The binder covered a patch of strands and flanking loops on a DUF3823 domain-containing protein from Cytophagales. Exposed backbone ran across this surface, with hydrophobic and aromatic side chains beside it and polar groups around the rim. The structures and binding effects described here were all calculated, and none was measured.

Target sequence: MKFRLITYIMAMVVVLSGCEYDNHEPPKTMLTGKVVYQDQAIGVRSSGVQLELWQPGYPVLQKIPVYVDQEGTFSAMVFDGNYKLTRLRGNGPWVDNTDTIDVQVQGNTVVEVPVQPFFLIRNEQFQNNGNAVTTTLNVEALVPGAKIERVTYYLGSTTIVDANNFAAVTDIWWPNEEAVAAPMSMSLEVPANIANKGYVFARVGVKIADVAEMIYSPVEKVEL

Starting binder, a 63-residue miniprotein: DDDEEFLEYALEMLEEIIEEEYGDDVDEDLIEEYRDKLKNGTANLPGKDGKKPKNITFIRPPR

Here is the predicted structure of the unmutated complex.
């Protein structure tokens, strides 16, 4: 008997009681979506940014964290029903927005979560120059008065690349307004211990002053 | 108890998702690693064979 088959005592109790258990199957419905600004998904660090899903059917309203993937997408396996979806206040690299999104789930459902980020990374490119990978980028300021603490360039050995997951890193600290308005460039040597794979993963991020989470570009594989 | 029942449900669903995404390559040692993480109601698929990593949240059944 395999591990996953031992635990069906609950199913037997339900049958004996004669309770009307609906469908009698666990849910297989996926609620998926993106955190977006003007249809652009917003990049974040792995497992650091969350939405809040408010589940029906509990005596006390229950809130469930739904983590946003690096590409700005999210996935939850849910039951059909009417949910509320909110942004965790003070968490993501965007202006706080306490609006509630009503989500009706009837089969696989896709939803978009609009946000107002403080900055966007634009035109990022990565170029292998031999033993170094150089990035160029622009940063677009979207919220007056927001300040950049640093612009950071990462190389990683896996597809997960962020402030907590990198093999090489370099920063531009506290760029002034003139520097932010101009194209930026940074370069990193590829660490010898990962160069023999023949590729590396590159990503840039912007850390906003007084905002905990960075906003990131998409992770990009760079052939060496 | 309720946590153990949820974990078994979540593991069964995760196994089906992995099988659909990656085929038959998931071994029991990997599943045990997921069991510990699923105590928090989530699983991180690491991105295999060119597929991107993703996090999946599993909700508890309503009572």
């Amino acid at each position: 008997m395999k591990f996953r088959l031992i635990t069906y005592i609950m199913a037997m109790v339900v049958v004996l009681s004669g309770c009307e258990y609906d469908n009698h199957e666990p849910p297989k419905t996926m609620l998926t979506g993106k955190v977006v600004y003007q249809d652009q998904a917003i990049g974040v660090r792995s497992s650091g940014v969350q939405l809040e899903l408010w589940q029906p059917g509990y005596p006390v309203l229950q809130k469930i964290p739904v983590y946003v993937d690096q590409e700005g997408t999210f996935s939850a396996m849910v039951f059909d029903g009417n949910y509320k979806l909110t942004r965790l206040r003070g968490n993501g690299p965007w202006v706080d927005n306490t609006d509630t999104i009503d989500v009706q789930v009837q089969g696989n459902t896709v939803v978009e979560v609009p946000v107002q980020p403080f900055f966007l990374i634009r035109n990022e490119q990565f170029q292998n120059n031999g033993n170094a990978v150089t990035t160029t980028l622009n940063v677009e300021a979207l919220v007056p008065g927001a300040k950049i603490e640093r612009v950071t360039y990462y190389l990683g050995s896996t597809t997960i690349v962020d402030a907590n997951n990198f093999a090489a890193v370099t920063d531009i600290w506290w760029p002034n307004e003139e520097a932010v308005a101009a194209p930026m460039s940074m370069s990193l040597e590829v660490p010898a211990n990962i160069a023999n794979k023949g590729y590396v993963f590159a990503r840039v991020g912007v850390k906003i002053a007084d905002v905990a989470e960075m906003i990131y570009s998409p992770v990009e594989k760079v052939e060496l | 108890d309720d946590d153990e029942e949820f974990l078994e449900y979540a593991l069964e669903m995760l196994e089906e998702i992995i099988e659909e995404e990656y085929g038959d390559d998931v071994d029991e040692d990997l599943i045990e690693e997921y069991r510990d993480k699923l105590k928090n109601g989530t699983a991180n698929l690491p991105g295999k064979d060119g597929k991107k990593p993703k996090n999946i949240t599993f909700i508890r059944p309503p009572r």

The binder's second strand paired with the backbone of target S75 and M77, while its first helix lay near target P26 to K28. Each mutant was compared with the parent, meaning the best design up to that point.

The first mutant combined Y9R and E12Y in the first helix. Y9 had rested on target P26 and P27, hydrogen-bonding to the latter's backbone, and E12 had bonded to target Y8. Predicted binding was greatly reduced, and no reliable complex emerged. Losing the aromatic ring against the prolines may have contributed.

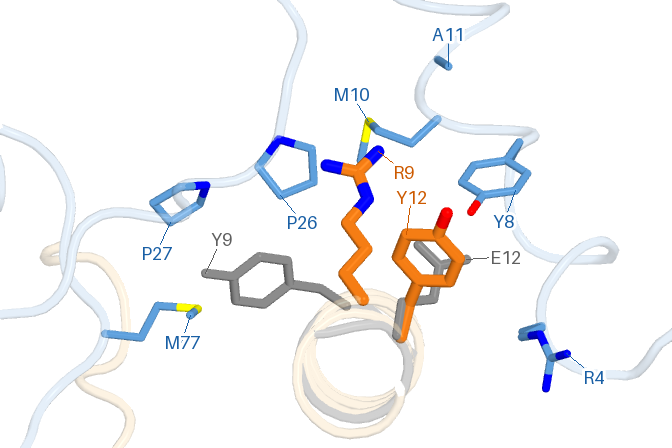
Y9R and E12Y overlaid on the parent's pose near target Y8, P26 and P27, with old side chains gray, new ones orange and target residues blue. Dashes in these pictures mark polar contacts in a single prediction; only those that persist from model to model count as bonds in the text.

N44Q and T57F changed both binder strands. N44 had only grazed target S47, whereas T57 sat against target V66 and A76 and made backbone bonds to S75 and M77. The mutant ranked far worse and could not be placed with confidence. A phenyl ring probably needed more room than the paired strands allowed.

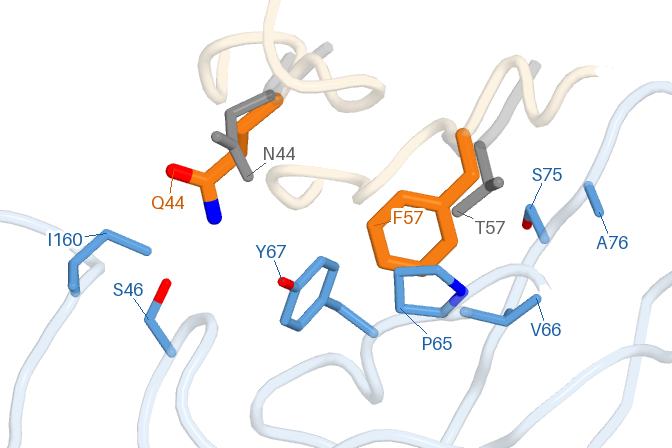
T57F and N44Q overlaid on the parent's pose near target S46, V66 and A76.

T57S trimmed that same threonine, alongside E15L at a helix position with no lasting target contact. Predicted binding was essentially unchanged, and the parent stayed. Serine kept the packing and strand pairing and bonded to the backbone of target P65, although the binder shifted and its E16 lost a salt bridge to target K28. The threonine methyl seemed dispensable.

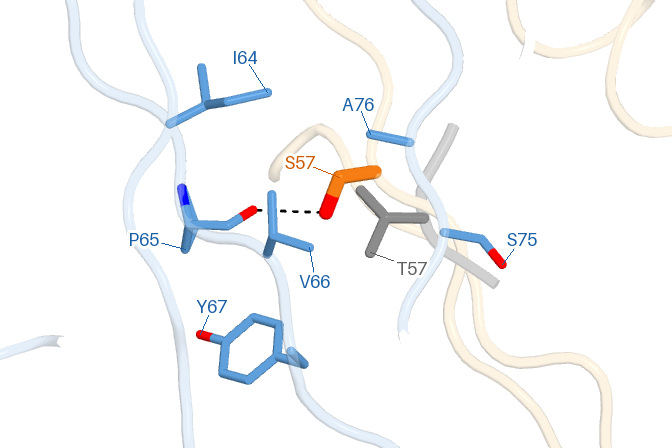
T57S beside target P65, V66 and A76.

Next came L7R, at a helix position off the interface, with N55H in the second strand. N55 had leaned on target Y67 and bonded through its backbone to target D69. This mutant was far superior by the score and became the parent. Histidine retained those contacts, packed against target S47 and added hydrogen bonds to S47 and D69. Since R7 made no steady contact, the polar ring was the likelier cause, though it was not tested alone.

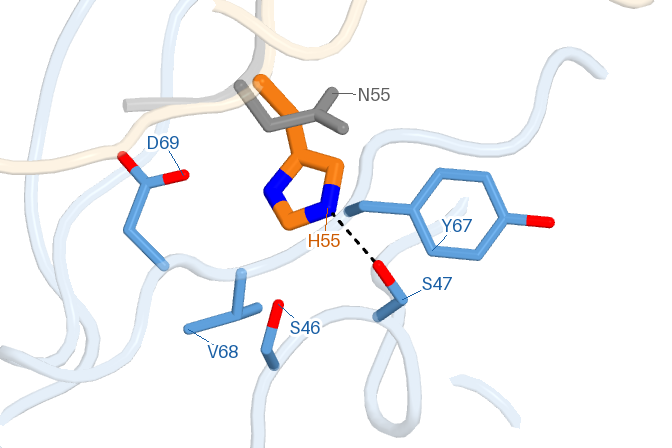
N55H among target S47, Y67 and D69.

H55L and T57V replaced that histidine and the threonine, whose hydroxyl now reached the backbone of target P65. Together they were predicted to weaken binding sharply, leaving no dependable pose. Both new side chains were purely aliphatic, so the loss of hydrogen bonding was a plausible explanation.

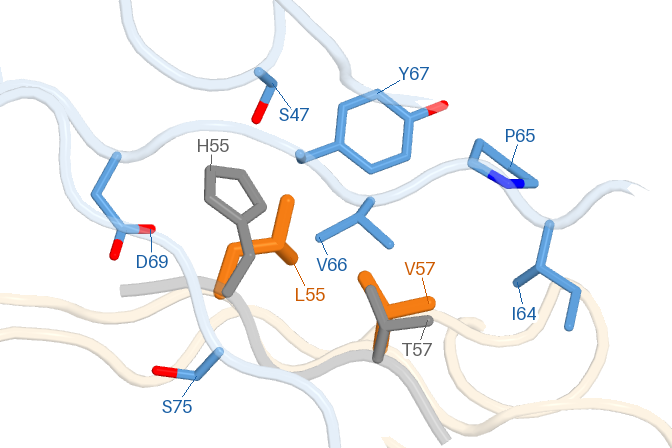
H55L and T57V overlaid on the parent's pose near target S47, P65 and D69.

A triple mutant carried E16L, K54F and I59T. E16 had paired with target K28, K54 had brushed target D69, and I59 had nestled among target Q55, I64, V78, F79 and Y83. It ranked much worse. The binder moved, the salt bridge vanished, and F54 barely reached D69. T59 gained a hydrogen bond to the target M77 backbone but lost F79 and Y83, suggesting a poor match between its hydroxyl and this largely hydrophobic pocket.

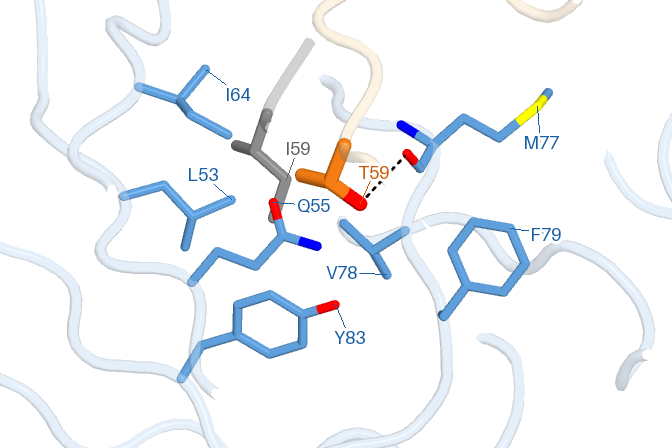
I59T among target I64, V78, F79 and Y83.

E20A altered a helix residue without steady contacts, and P53L a loop proline lying on target T159 and I160. The pair was markedly inferior by the score, with no convincing placement. Proline may have been holding the loop in shape ahead of the pairing strand.

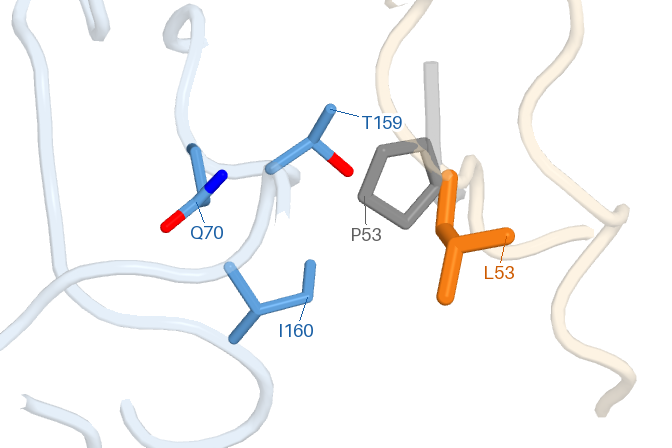
P53L near target T159 and I160.

M13Q and I59V followed. M13 had packed from the helix onto target K28 and M77, and I59 occupied the pocket by target V78. Predicted binding was improved, and both mutations were carried forward. Q13 kept only M77, while V59 kept the strand pairing and target Q55, I64 and V78 but gave up both aromatics. Binder N44 gained a hydrogen bond to target S47, though the contacts did not clearly explain the gain.

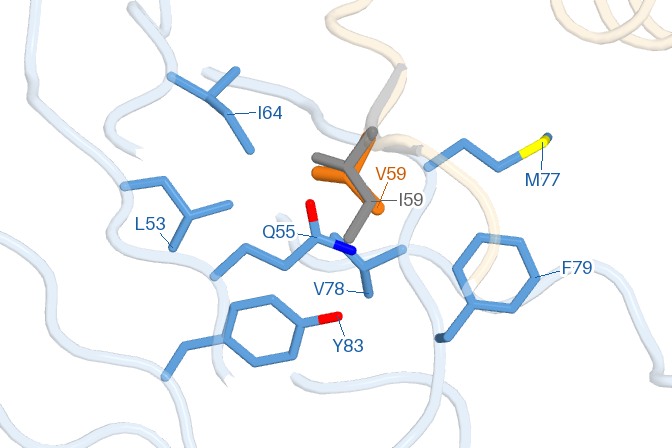
I59V beside target Q55, I64 and V78.

D27T and D36N changed a loop and the second helix away from the interface, while K52P replaced a loop lysine that skimmed target E71. This combination ranked worse. P52 settled against E71, but binder E20 lost a salt bridge to target K28 and binder R63 left target Y58. Those distant losses may have outweighed the new packing.

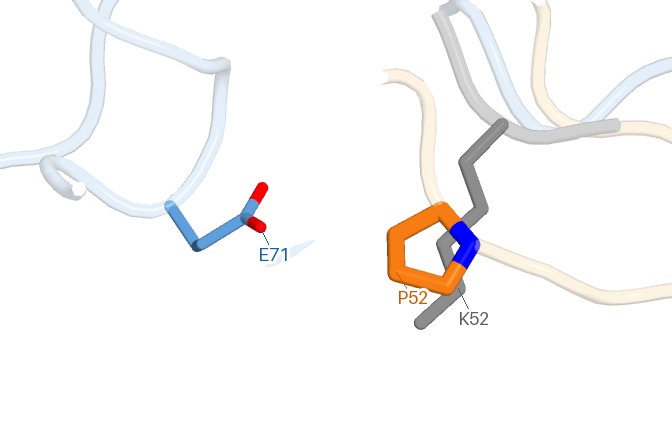
K52P next to target E71.

K54E, V59Q and R60E changed the lysine near target D69, the pocket valine, and an arginine whose backbone bonded to target Q55. Predicted binding was severely reduced, and the pose became uncertain. A carboxylate beside D69 and an amide in the hydrophobic pocket were both reasonable suspects.

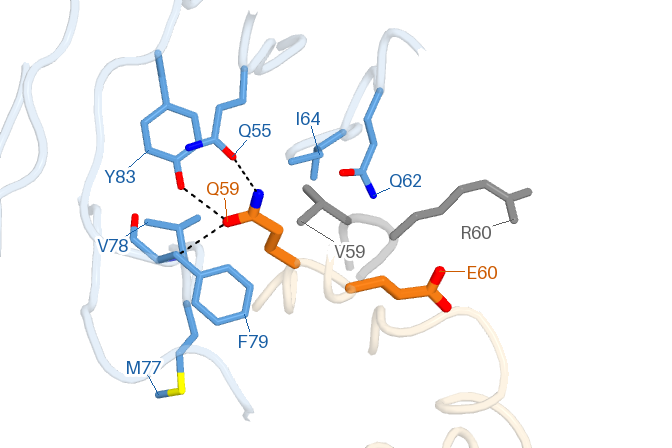
V59Q and R60E overlaid on the parent's pose near target Q55, I64 and V78.

N44L was then paired with K52P, replacing the first-strand asparagine bonded to target S47 and the lysine at the edge of target E71. The mutant was inferior by the score. L44 only skimmed target S46, S47 and I160, and P52 hardly met E71. Although binder R60 gained packing on target Y58, a hydrogen bond had apparently been traded for little.

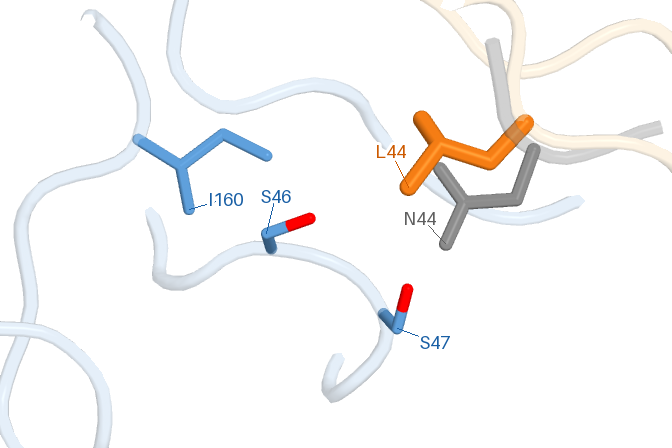
N44L near target S46, S47 and I160.

K52R and I56T involved two marginal contacts, K52 with target E71 and I56 with target M30 and S75. The mutations were predicted to weaken binding greatly, and no trustworthy pose remained. Such light contacts did not account for this; perhaps isoleucine helped support the binder's strand.

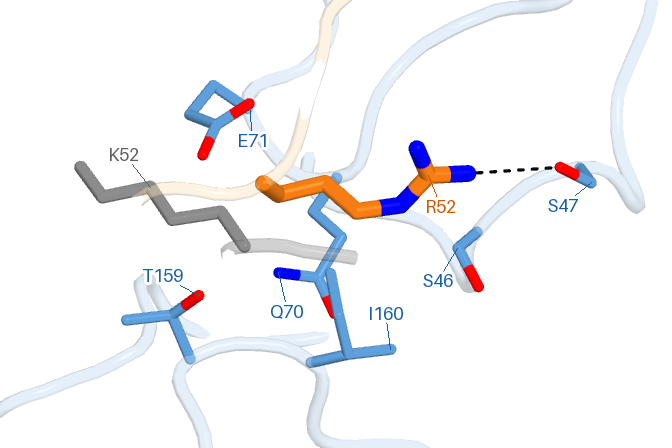
K52R near target Q70 and E71.

In the binder's tail, R60F and R63V replaced arginines that had bonded through the backbone to target Q55 and rested on target Y58, respectively. The mutant ranked far worse, without a credible complex. Removing two positive charges from an acidic binder could have mattered, but the cause was unclear.

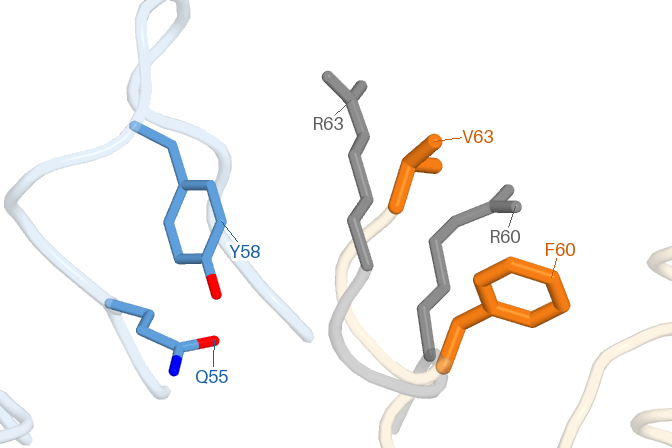
R60F and R63V near target Q55 and Y58.

Another mutant joined R35K, on the second helix and clear of the target, to N44L and K52P, again removing the bond to target S47 and the lysine near target E71. It was superior by the score, and all three mutations entered the parent. P52 now lay on target T159 and I160, taking over T159 from binder P53, while L44 made no steady contact. Binder I17 gained target K28, and binder I56 gained target M30. Only R35K distinguished this from the earlier double mutant, yet K35 had no lasting target contact, so any effect was presumably indirect.

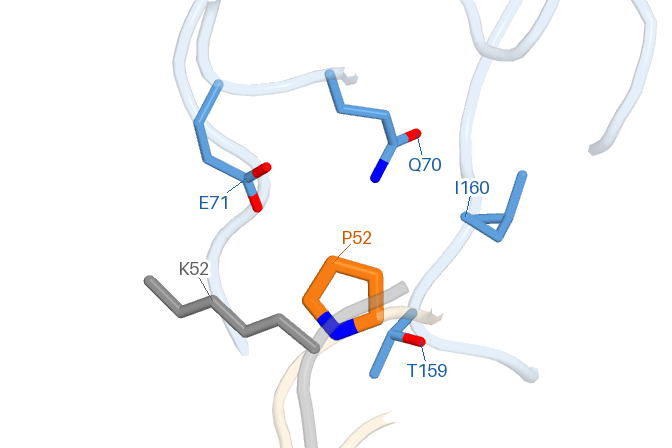
K52P with target E71, T159 and I160.

T42W and H55F changed two strand residues that lay against target Y67, with H55 also bonding to target S47 and D69. Predicted binding was strongly reduced. Both new rings packed on Y67, but the histidine's side-chain hydrogen bonds were gone, and binder P52 and I56 lost their new contacts, P52 returning to target E71. As with H55L, hydrophobic bulk seemed a poor substitute for polar bonding.

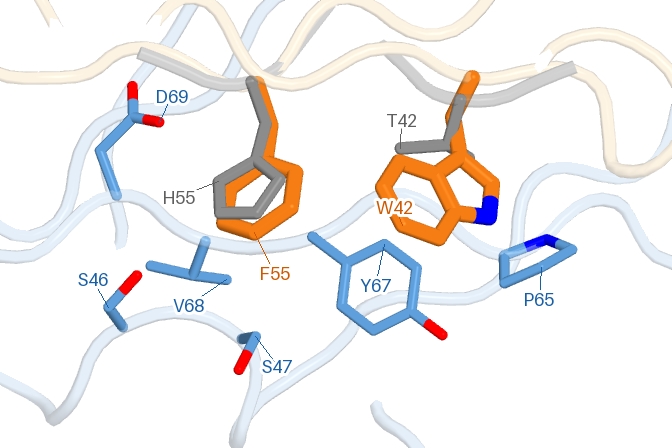
H55F and T42W around target S47, Y67 and D69.

Q13A shortened the helix residue resting on target M77, and R63I replaced the terminal arginine, by then barely reaching target Y58. The result ranked much worse. A13 and binder Y9 met target P26, and I63 packed on Y58, but binder I17 lost target K28 and P52 lost target I160. Alanine was probably too short to cover M77.

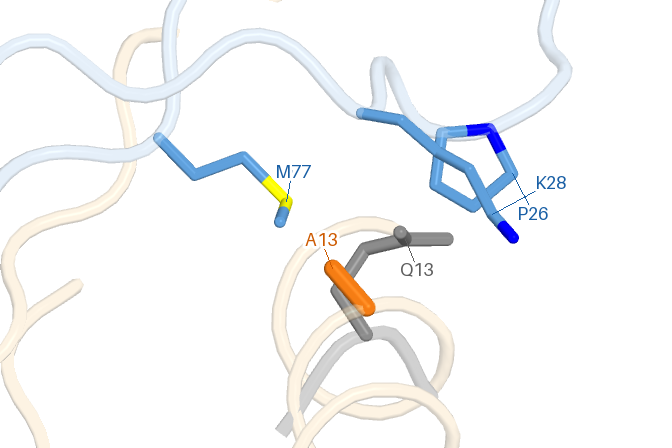
Q13A near target P26, K28 and M77.

K54Q and T57W altered the lysine now packed on target D69 and the threonine beside target P65, V66 and A76. They were predicted to weaken binding substantially, and the binder found no assured position. Echoing T57F, this suggested that a large ring obstructed strand pairing.

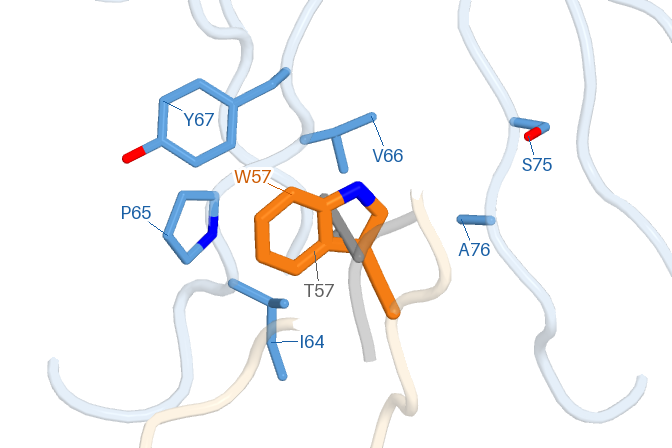
T57W near target P65, V66 and A76.

Q13M and V59I restored the original residues where Q13 touched target M77 and V59 touched target Q55, I64, V78 and now F79. The mutant ranked about level, so the parent was retained. M13 added target P26 and I59 added target Y83, but binder I17 lost target K28, and I59 no longer showed the backbone bond to M77. Either pair of residues appeared acceptable in this background.

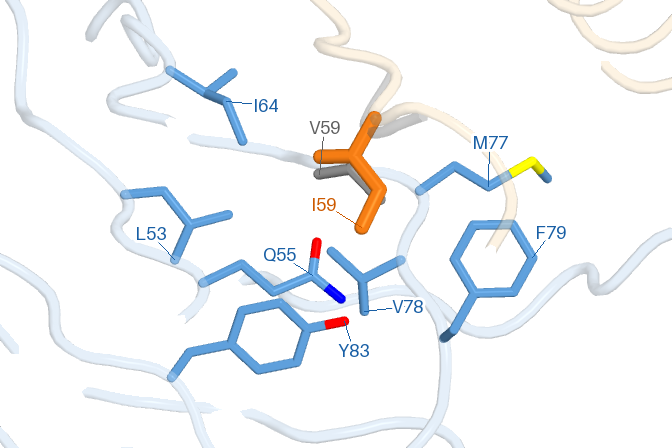
V59I among target I64, V78, F79 and Y83.

The best design overall carried L7R, M13Q, R35K, N44L, K52P, N55H and I59V. It ranked far better than the start, with a confidently predicted interface.

Final sequence: DDDEEFREYALEQLEEIIEEEYGDDVDEDLIEEYKDKLKNGTALLPGKDGKPPKHITFVRPPR

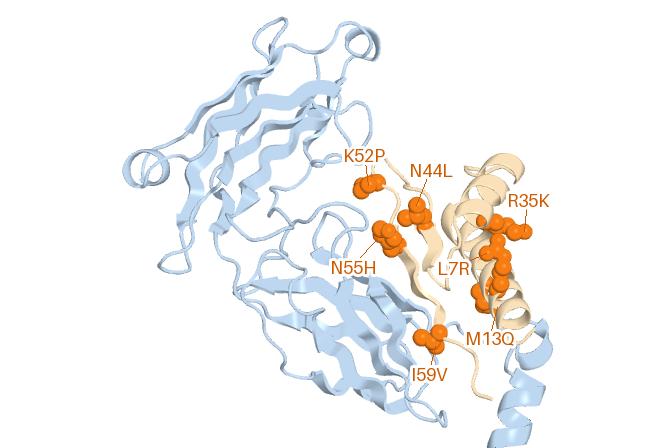
The final complex, with the target pale blue, the binder pale orange and side chains that differ from the start as orange spheres.

Taken together, the predictions favored a binder strand paired with target S75 and M77. Along it, position 55 suited histidine, packing on target Y67 while bonding to S47 and D69. Position 57 suited a small hydroxyl residue, threonine or serine, near target P65, and position 59 suited valine or isoleucine against target I64, V78 and F79. Around this core, the best design placed prolines 52 and 53 on target I160, a long side chain at 13 on target M77, and E16 opposite target K28.

The predictions argued against purely hydrophobic residues at 55, aromatic bulk at 57, polar residues at 59, and replacing P53 or the tail arginines. Because mutations always came in groups, these preferences remained inferences about individual positions.